Designing a small helical binder for PaaJ

The target was the phenylacetate-CoA oxygenase subunit PaaJ from Acidimicrobiales, or possibly one domain of it. Its site combined strands bearing hydrophobic and charged side chains with neighbouring loops and helices. Nothing here was measured: every structure and outcome was predicted.

Target sequence: MSSVPATTVVDQVRRAVASVDDPEYPGVSIADLGLVETIEVEDGSDGPVAVVGLIPTFSGCPALDMIATDVQHAVTALTDVRDCDVRWLSGPVWSTARMSPAATASLADQYTVVLRRKDGGLRCPVCGSDDVAVQSDAGPTRCRAIAWCASCRNPVEVMR

Starting binder sequence: DDEELFQMLIAMAAENREEDFPEAYEKIPKMKNKRAKKLFLRILRIFIYYQKARKKRGEKRKKR

Folding the sequences together gives this model.
């Protein structure tokens, strides 16, 4: 491990970014959702500038702006960071493999959200049934599928 | 009952139909299924947010 102060600043930035929640799921951080791809600190003319590369799970324009604003606020609140440049990256493509186990559990427990399995199957997070049918793919205002579990008669959201 | 309301709200979300918002505002708080209510309140909040953002950007007279 390097003893350079910039390494410490990067750790501070990483923690600040990890404190930002998805605005649709309070209590679930964007880091746990796998939205954070890169974190760098560059020496700017007026002090360190954080460069945070994010990847979206969905294309909702207002949600992306909200997340970027929250990241900028959290990072620029750090006394050792002058500015924060948030960039929405075109790759890699987000997948559920990027989510932490804690995020998966929290989404299932708090919001009845399930991840589509590798085989394409869905399992109800409430009752465990696989009698789950997608009712709507992402619409103009949502980036997640909405499904219905016929066994326990509850809605289920599906992450892509 | 809640399943019918669920299907109606899904259709609203998929079609982005503003004319259905008053009915949604009336019916969602009355849902007995807590998970469905929570889901649709989130969806409705997002709809309202998108409507406000769209009006700020594009609601200038341009047809004349």
């Amino acid at each position: 491990m390097s003893s350079v102060p910039a390494t410490t600043v990067v750790d501070q930035v990483r923690r600040a970014v990890a404190s930002v929640d998805d605005p649709e799921y309070p209590g679930v951080s964007i880091a746990d959702l796998g939205l954070v791809e890169t974190i760098e600190v560059e020496d700017g003319s007026d002090g360190p500038v954080a460069v945070v590369g994010l990847i979206p799970t969905f294309s909702g324009c207002p949600a992306l702006d909200m997340i970027a604003t929250d990241v900028q606020h959290a990072v620029t609140a750090l006394t050792d960071v002058r500015d924060c440049d948030v960039r929405w990256l075109s790759g890699p493509v987000w997948s559920t493999a990027r989510m932490s186990p804690a995020a998966t559990a929290s989404l299932a427990d708090q919001y009845t959200v399930v991840l589509r399995r590798k085989d394409g199957g869905l399992r109800c997070p409430v009752c465990g049934s696989d009698d789950v049918a997608v009712q709507s793919d992402a619409g103009p205002t949502r980036c997640r599928a909405i499904a219905w579990c016929a066994s326990c008669r509850n809605p289920v959201e599906v992450m892509r | 009952d809640d399943e019918e309301l669920f299907q109606m709200l899904i259709a609203m979300a998929a079609e982005n139909r503003e004319e259905d918002f008053p009915e949604a505002y009336e019916k969602i708080p009355k849902m007995k299924n807590k998970r469905a209510k929570k889901l649709f309140l989130r969806i409705l909040r997002i709809f309202i947010y998108y409507q406000k953002a769209r009006k700020k950007r594009g609601e200038k007279r341009k047809k004349r």

The 64-residue binder met the site mainly through helices 1 and 3. Helix 1 lay against target Gln135, Ile146 and Trp148, while helix 3 ran from target Pro155 past Glu157 and Glu24 to Met66. Each step altered the parent sequence, meaning the best design up to that point.

Step 1 changed binder Leu39 to Phe; predicted binding was enhanced. From helix 3, the leucine had touched target Pro155 and Glu157. The larger ring also reached Thr112, Ile146 and Val156, which suggested a good fit to this largely nonpolar patch. Phe39 was carried forward.

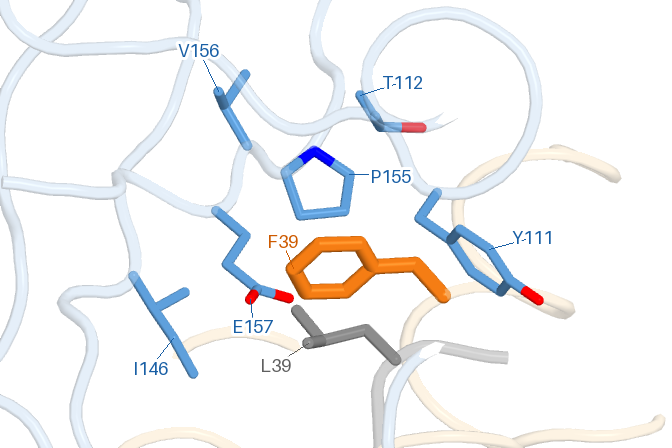
Leu39 (gray) to Phe (orange), with target residues including Ile146, Pro155 and Glu157 in blue. In every panel, a dashed line is a polar contact in that particular model; the text counts only contacts that most of the models share.

In step 2, the binder carrying Arg42 to Lys underperformed the parent sequence in predicted binding. This helix 3 arginine had formed a salt bridge with target Glu157, hydrogen-bonded to the Glu24 backbone and rested against Tyr25 and Tyr111. Lysine kept only the salt bridge, so charge alone seemed insufficient.

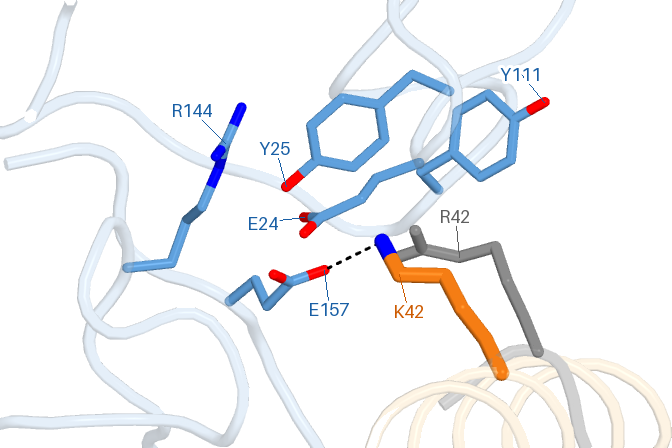
Arg42 to Lys, with target Glu24, Tyr25, Tyr111 and Glu157.

Step 3 combined Arg35 to Gly, Ala36 to Ser and Phe47 to Arg in helix 3: a probable impairment. The old residues had engaged target Thr112, Val126, Pro155 and Thr141, whereas their replacements only grazed the surface. The binder also shifted, and no single change could be blamed.

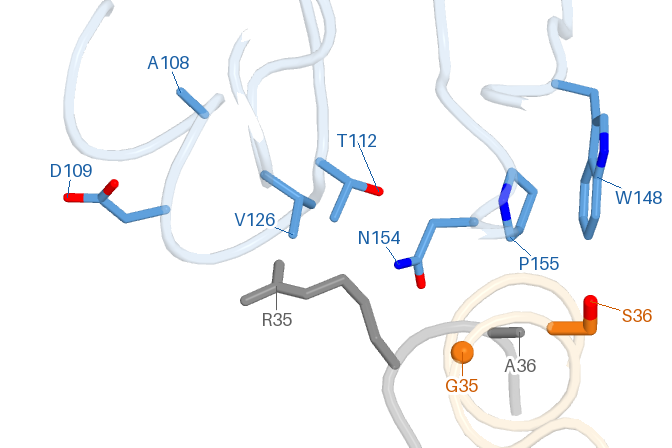
Arg35 to Gly and Ala36 to Ser, with target Thr112, Val126 and Pro155.

Step 4 changed Gln7 to Asp and Phe39 to Lys; predicted binding was greatly diminished, and no reliable complex emerged. A charge against the nonpolar target patch was a plausible cause, although replacing Gln7 in helix 1 also put its hydrogen bond to target Gln135 at risk.

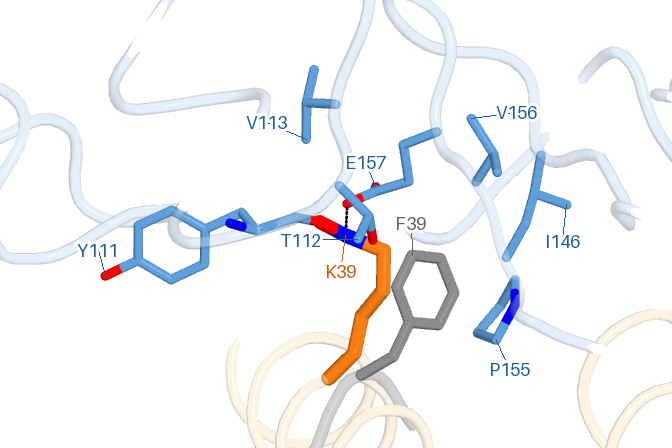
Phe39 to Lys, with target Ile146, Pro155 and Val156.

In step 5, the binder with Phe39 to Ile fell far below the parent sequence in modelled binding. It could not be placed with confidence, leaving no new contacts to inspect. Hydrophobicity was apparently not enough, and the branched shape may have fitted poorly.

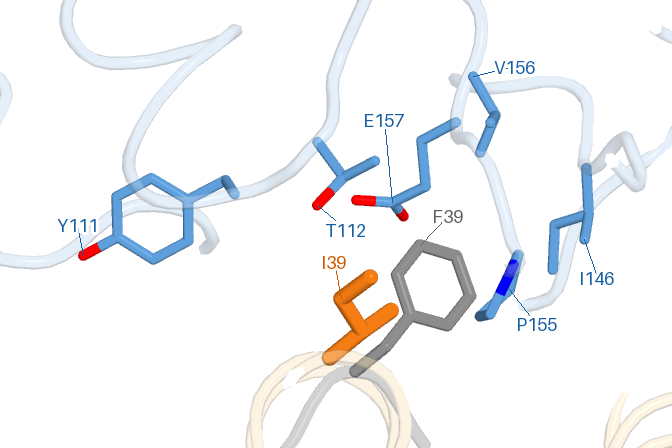
Phe39 to Ile, with target Thr112, Ile146 and Pro155.

Step 6 was Arg42 to Gln: a probable impairment. Glutamine still bonded to the backbone of target Glu24 and touched Tyr111, but lost Tyr25 and the Glu157 salt bridge. Lysine and glutamine thus each seemed to supply only part of what arginine's flat, charged group offered.

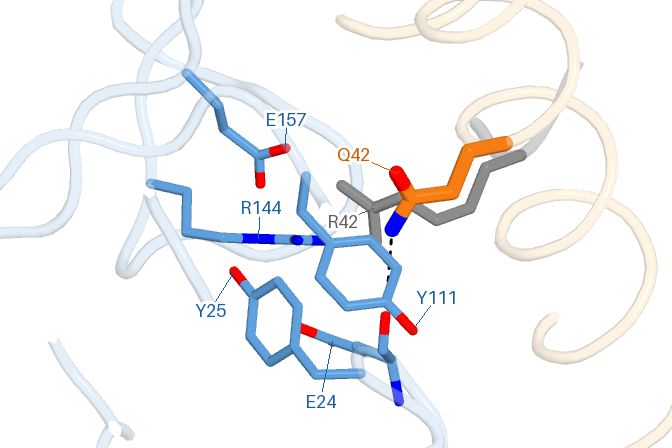
Arg42 to Gln, with target Glu24, Tyr111 and Glu157.

Step 7 changed Ala14 to Ser and Phe39 to Met; computed binding was diminished. The serine, in helix 1, gained a hydrogen bond to target Ser136. Methionine reached only target Pro155 and Glu157, as leucine had, and binder Gln7 lost its hydrogen bond. These losses may have outweighed the gain.

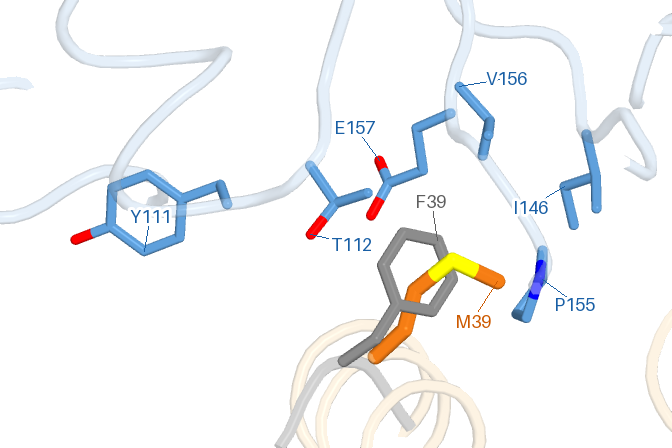
Phe39 to Met, with target Ile146, Pro155 and Glu157.

In step 8, the binder carrying Ile10 to Phe and Arg57 to Tyr roughly matched the parent sequence in predicted binding. Phe10, in helix 1, kept target Ile146 and traded Ser136 for Gln135 and Trp148. Tyr57, in helix 3, hydrogen-bonded to target Asp65. Binder Phe6 lost much of its packing, however, perhaps cancelling any benefit.

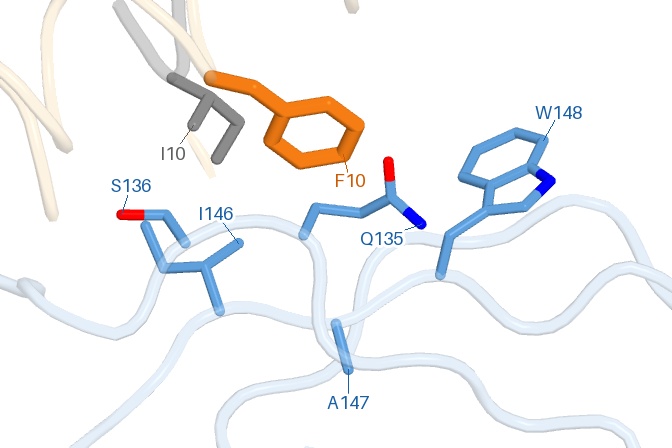
Ile10 to Phe, with target Gln135, Ile146 and Trp148.

Step 9 paired Asp1 to Tyr with Arg42 to Glu: probably a severe impairment, with no dependable model of the complex. The terminal Asp1 had scarcely met the target. The likelier cause was therefore the negative charge introduced near target Glu24 and Glu157, though it was not tested alone.

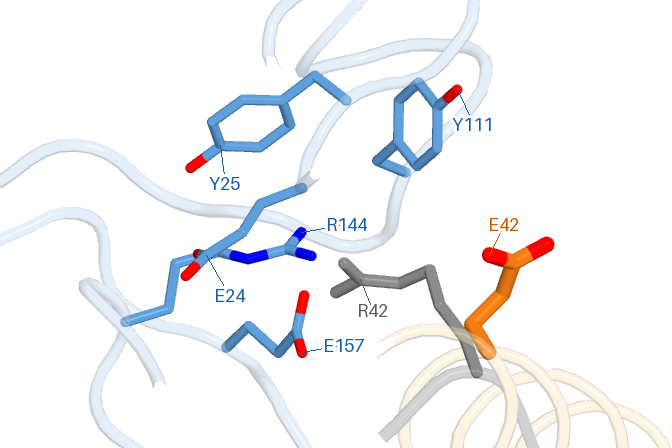
Arg42 to Glu, with target Glu24, Arg144 and Glu157.

Step 10 changed Ala36 to Tyr; predicted binding was diminished. Tyrosine kept alanine's contact with target Pro155, added Trp148 and bonded to the Arg153 backbone. Yet binder Phe6 and Gln7 lost contacts, suggesting that the bulky ring disturbed helix 1.

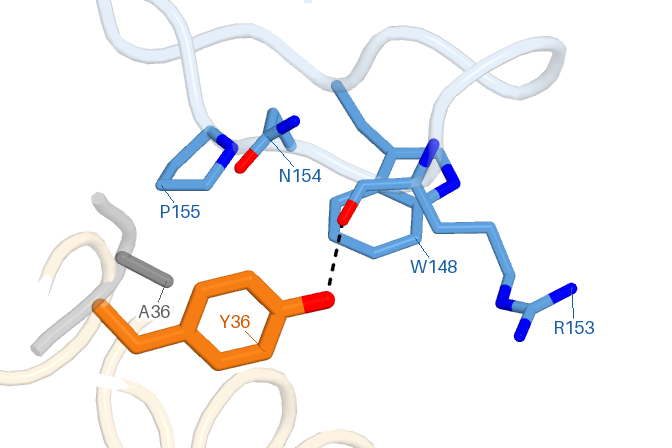
Ala36 to Tyr, with target Trp148, Arg153 and Pro155.

In step 11, the binder with Phe47 to Asp was about level with the parent sequence in modelled binding. Packing against target Thr141 gave way to salt bridges with Arg142 and Arg144, while helix 1 lost some contacts. Exposed charge pairs compete with water, which may have limited their value.

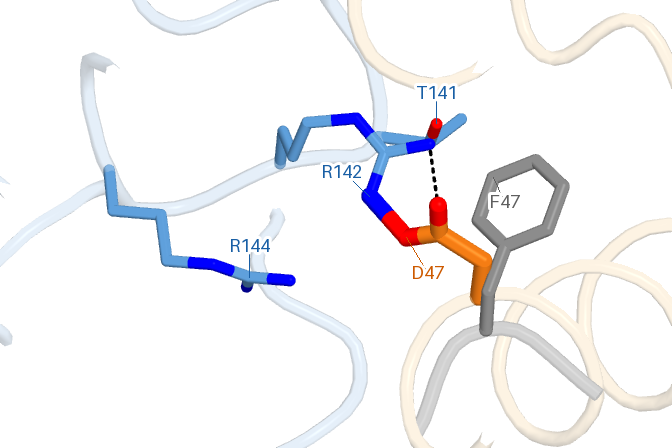
Phe47 to Asp, with target Thr141, Arg142 and Arg144.

Step 12 combined Arg42 to Lys with Tyr50 to Phe: a probable impairment. Lysine again missed the backbone of target Glu24. Further along helix 3, the ring without its hydroxyl lost a hydrogen bond to Glu24 and contact with target Ala63 and Met66, while gaining Pro140. Because lysine alone had been unfavorable, the effect of Phe50 remained uncertain.

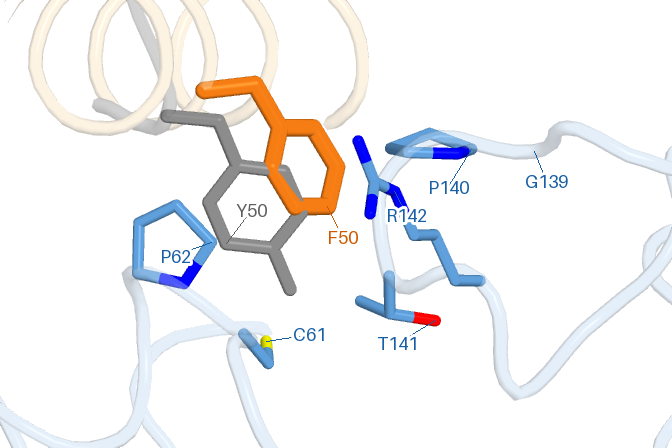
Tyr50 to Phe, with the old binder laid onto the new pose beside target Pro62, Pro140 and Thr141.

Step 13 changed Asp1 to Asn, Arg35 to Leu and Ile46 to Tyr; computed binding was diminished. Asn1 made no lasting contact, and Leu35 touched target Thr112 without arginine's hydrogen bond. Tyr46, in helix 3, added packing against target Thr141, but binder Gln7, Asn33 and Arg42 lost existing hydrogen bonds. The new contacts apparently did not compensate.

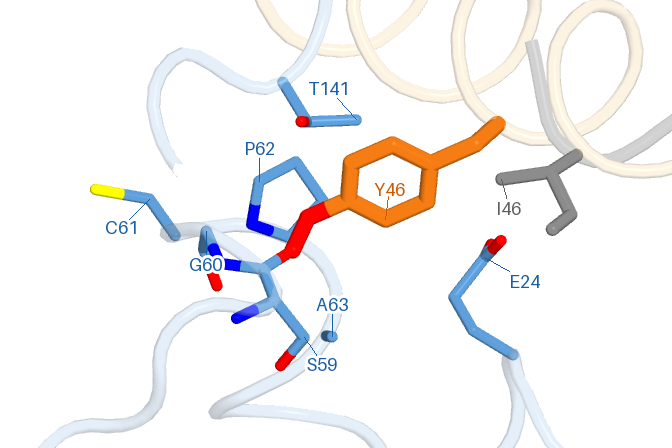
Ile46 to Tyr, with target Glu24, Pro62 and Thr141.

In step 14, the binder carrying Phe39 to Gly approximately matched the parent sequence in predicted binding. The ring's packing vanished, while binder Glu3, Ala13 and Phe40 gained contacts with target Arg153, Gly139 and Trp148, respectively. These may have compensated, but the contacts did not fully explain why glycine was tolerated. Size alone evidently did not govern this position, and the parent sequence kept Phe39.

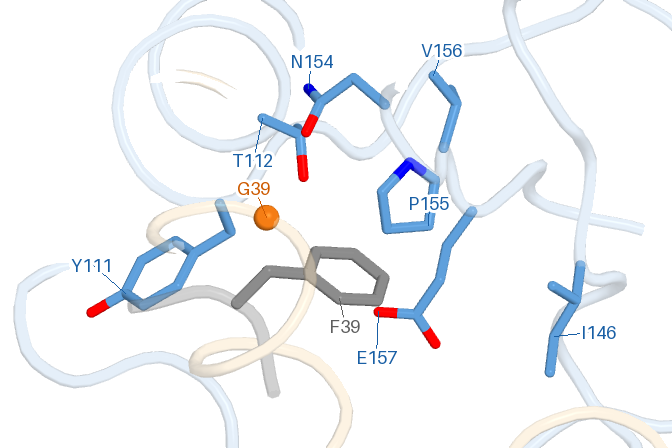
Phe39 to Gly, with target Thr112, Asn154 and Pro155.

Step 15 brought together Asp1 to Tyr, Arg35 to Val and Tyr49 to Val: a probable impairment. Tyr1 reached target Trp148, but Val35 exchanged target Thr112 and Val126 for Asn154, and Val49 in helix 3 no longer met target Met66. Either shortened side chain could have been responsible.

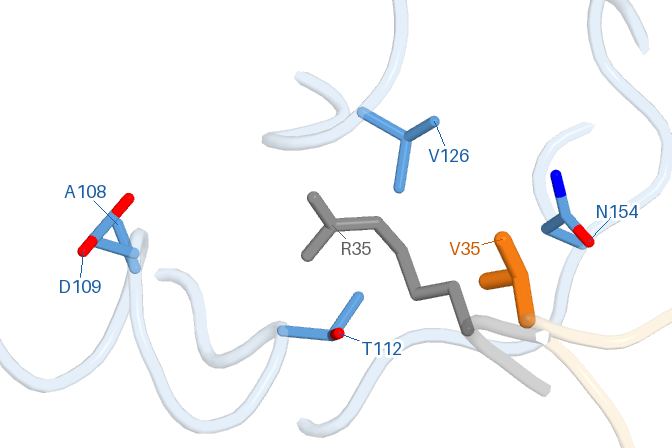
Arg35 to Val, with target Thr112, Val126 and Asn154.

Step 16 changed Phe39 to Asn and Ile43 to Met; predicted binding was diminished. Asparagine replaced the ring's broad packing with a hydrogen bond to target Thr112. One turn along, methionine reached target Pro140 and Pro155, where isoleucine had only brushed Glu157. A polar amide may have suited the patch around position 39 poorly.

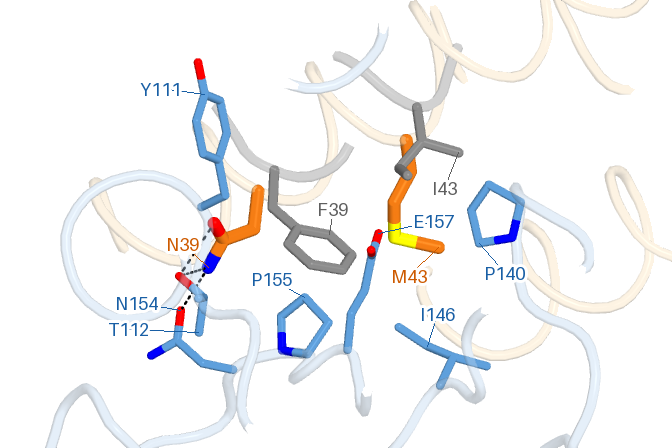
Phe39 to Asn and Ile43 to Met, with target Thr112, Pro140 and Pro155.

In step 17, the binder carrying Phe6 to Leu and Ile43 to Gln far outperformed the parent sequence in predicted binding. Leu6 gave up target Gln135 but retained Ile146, Trp148 and Pro155. Binder Gln43 and Tyr50 both gained contact with target Pro140. The smaller leucine may have let the helices settle better, but these modest differences did not readily explain so large a gain. Neither change was tested alone, and both were carried forward.

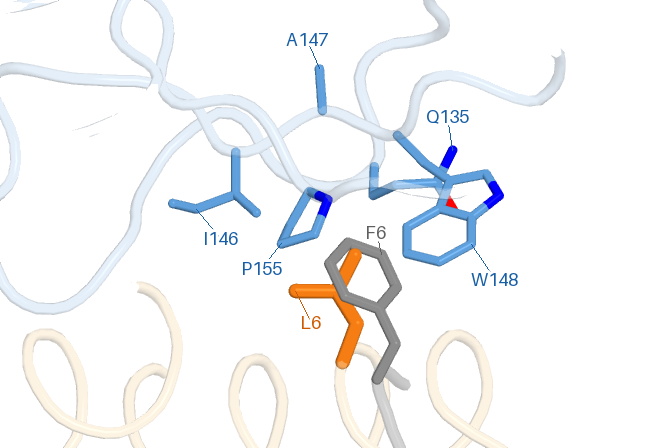
Phe6 to Leu, with target Gln135, Ile146, Trp148 and Pro155.

Step 18 combined Glu3 to Lys, Ala14 to Arg and Ala24 to Ile in the binder: a probable improvement. In helix 1, Lys3 lay against target Trp148 as glutamate had, and Arg14 gained a hydrogen bond to target Ser136. Ile24, in helix 2, stayed off the interface. Binder Asp2 and Leu9 newly touched target Trp148 and Pro140, respectively, suggesting fuller engagement of helix 1. Credit could not be divided, and all three changes were kept.

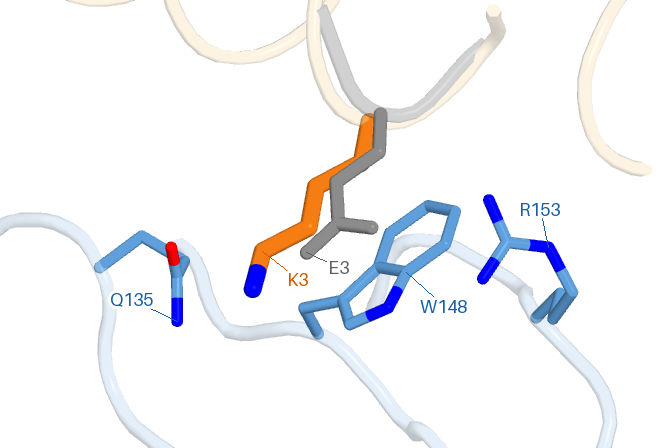
Glu3 to Lys, with target Gln135, Trp148 and Arg153.

The best design came from step 18 and was predicted to bind far better than the start. It carried Glu3 to Lys, Phe6 to Leu, Ala14 to Arg, Ala24 to Ile, Leu39 to Phe and Ile43 to Gln. In its confidently modelled interface, Gln43 also hydrogen-bonded to target Glu157.

Final binder sequence: DDKELLQMLIAMARENREEDFPEIYEKIPKMKNKRAKKFFLRQLRIFIYYQKARKKRGEKRKKR

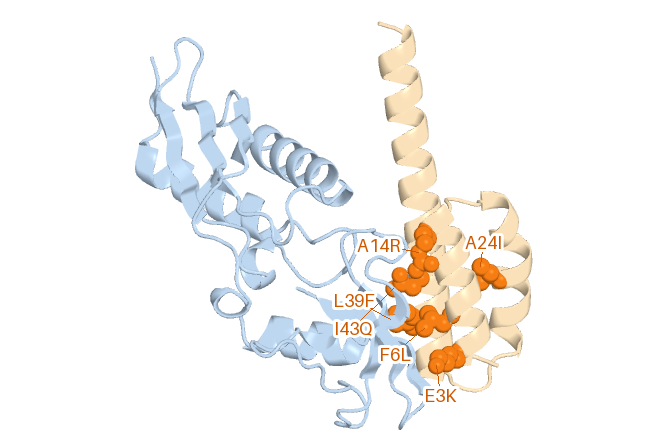
The whole final complex, with the target pale blue, the binder pale orange and side chains that differ from the start as orange spheres.

The predictions favored an interface centred on binder Phe39, covering the target patch around Ile146 and Pro155, and binder Arg42, linking target Glu157 to the Glu24 backbone. They also favored Leu6 together with Gln43, an aliphatic side chain against the strands and a polar one near Glu157, and the group of Lys3, Arg14 and Ile24. Arg35, Ile46, Tyr49 and Tyr50 extended the binder's interface, although the case for keeping them rested on combined changes.

The predictions argued against replacing Arg42, especially with an acid, and against a bulky ring at position 36. At position 39, designs with aliphatic, polar or charged side chains all fared worse than those with phenylalanine, and only glycine drew level. Overall, they favored new contacts that left both helices well seated on the target.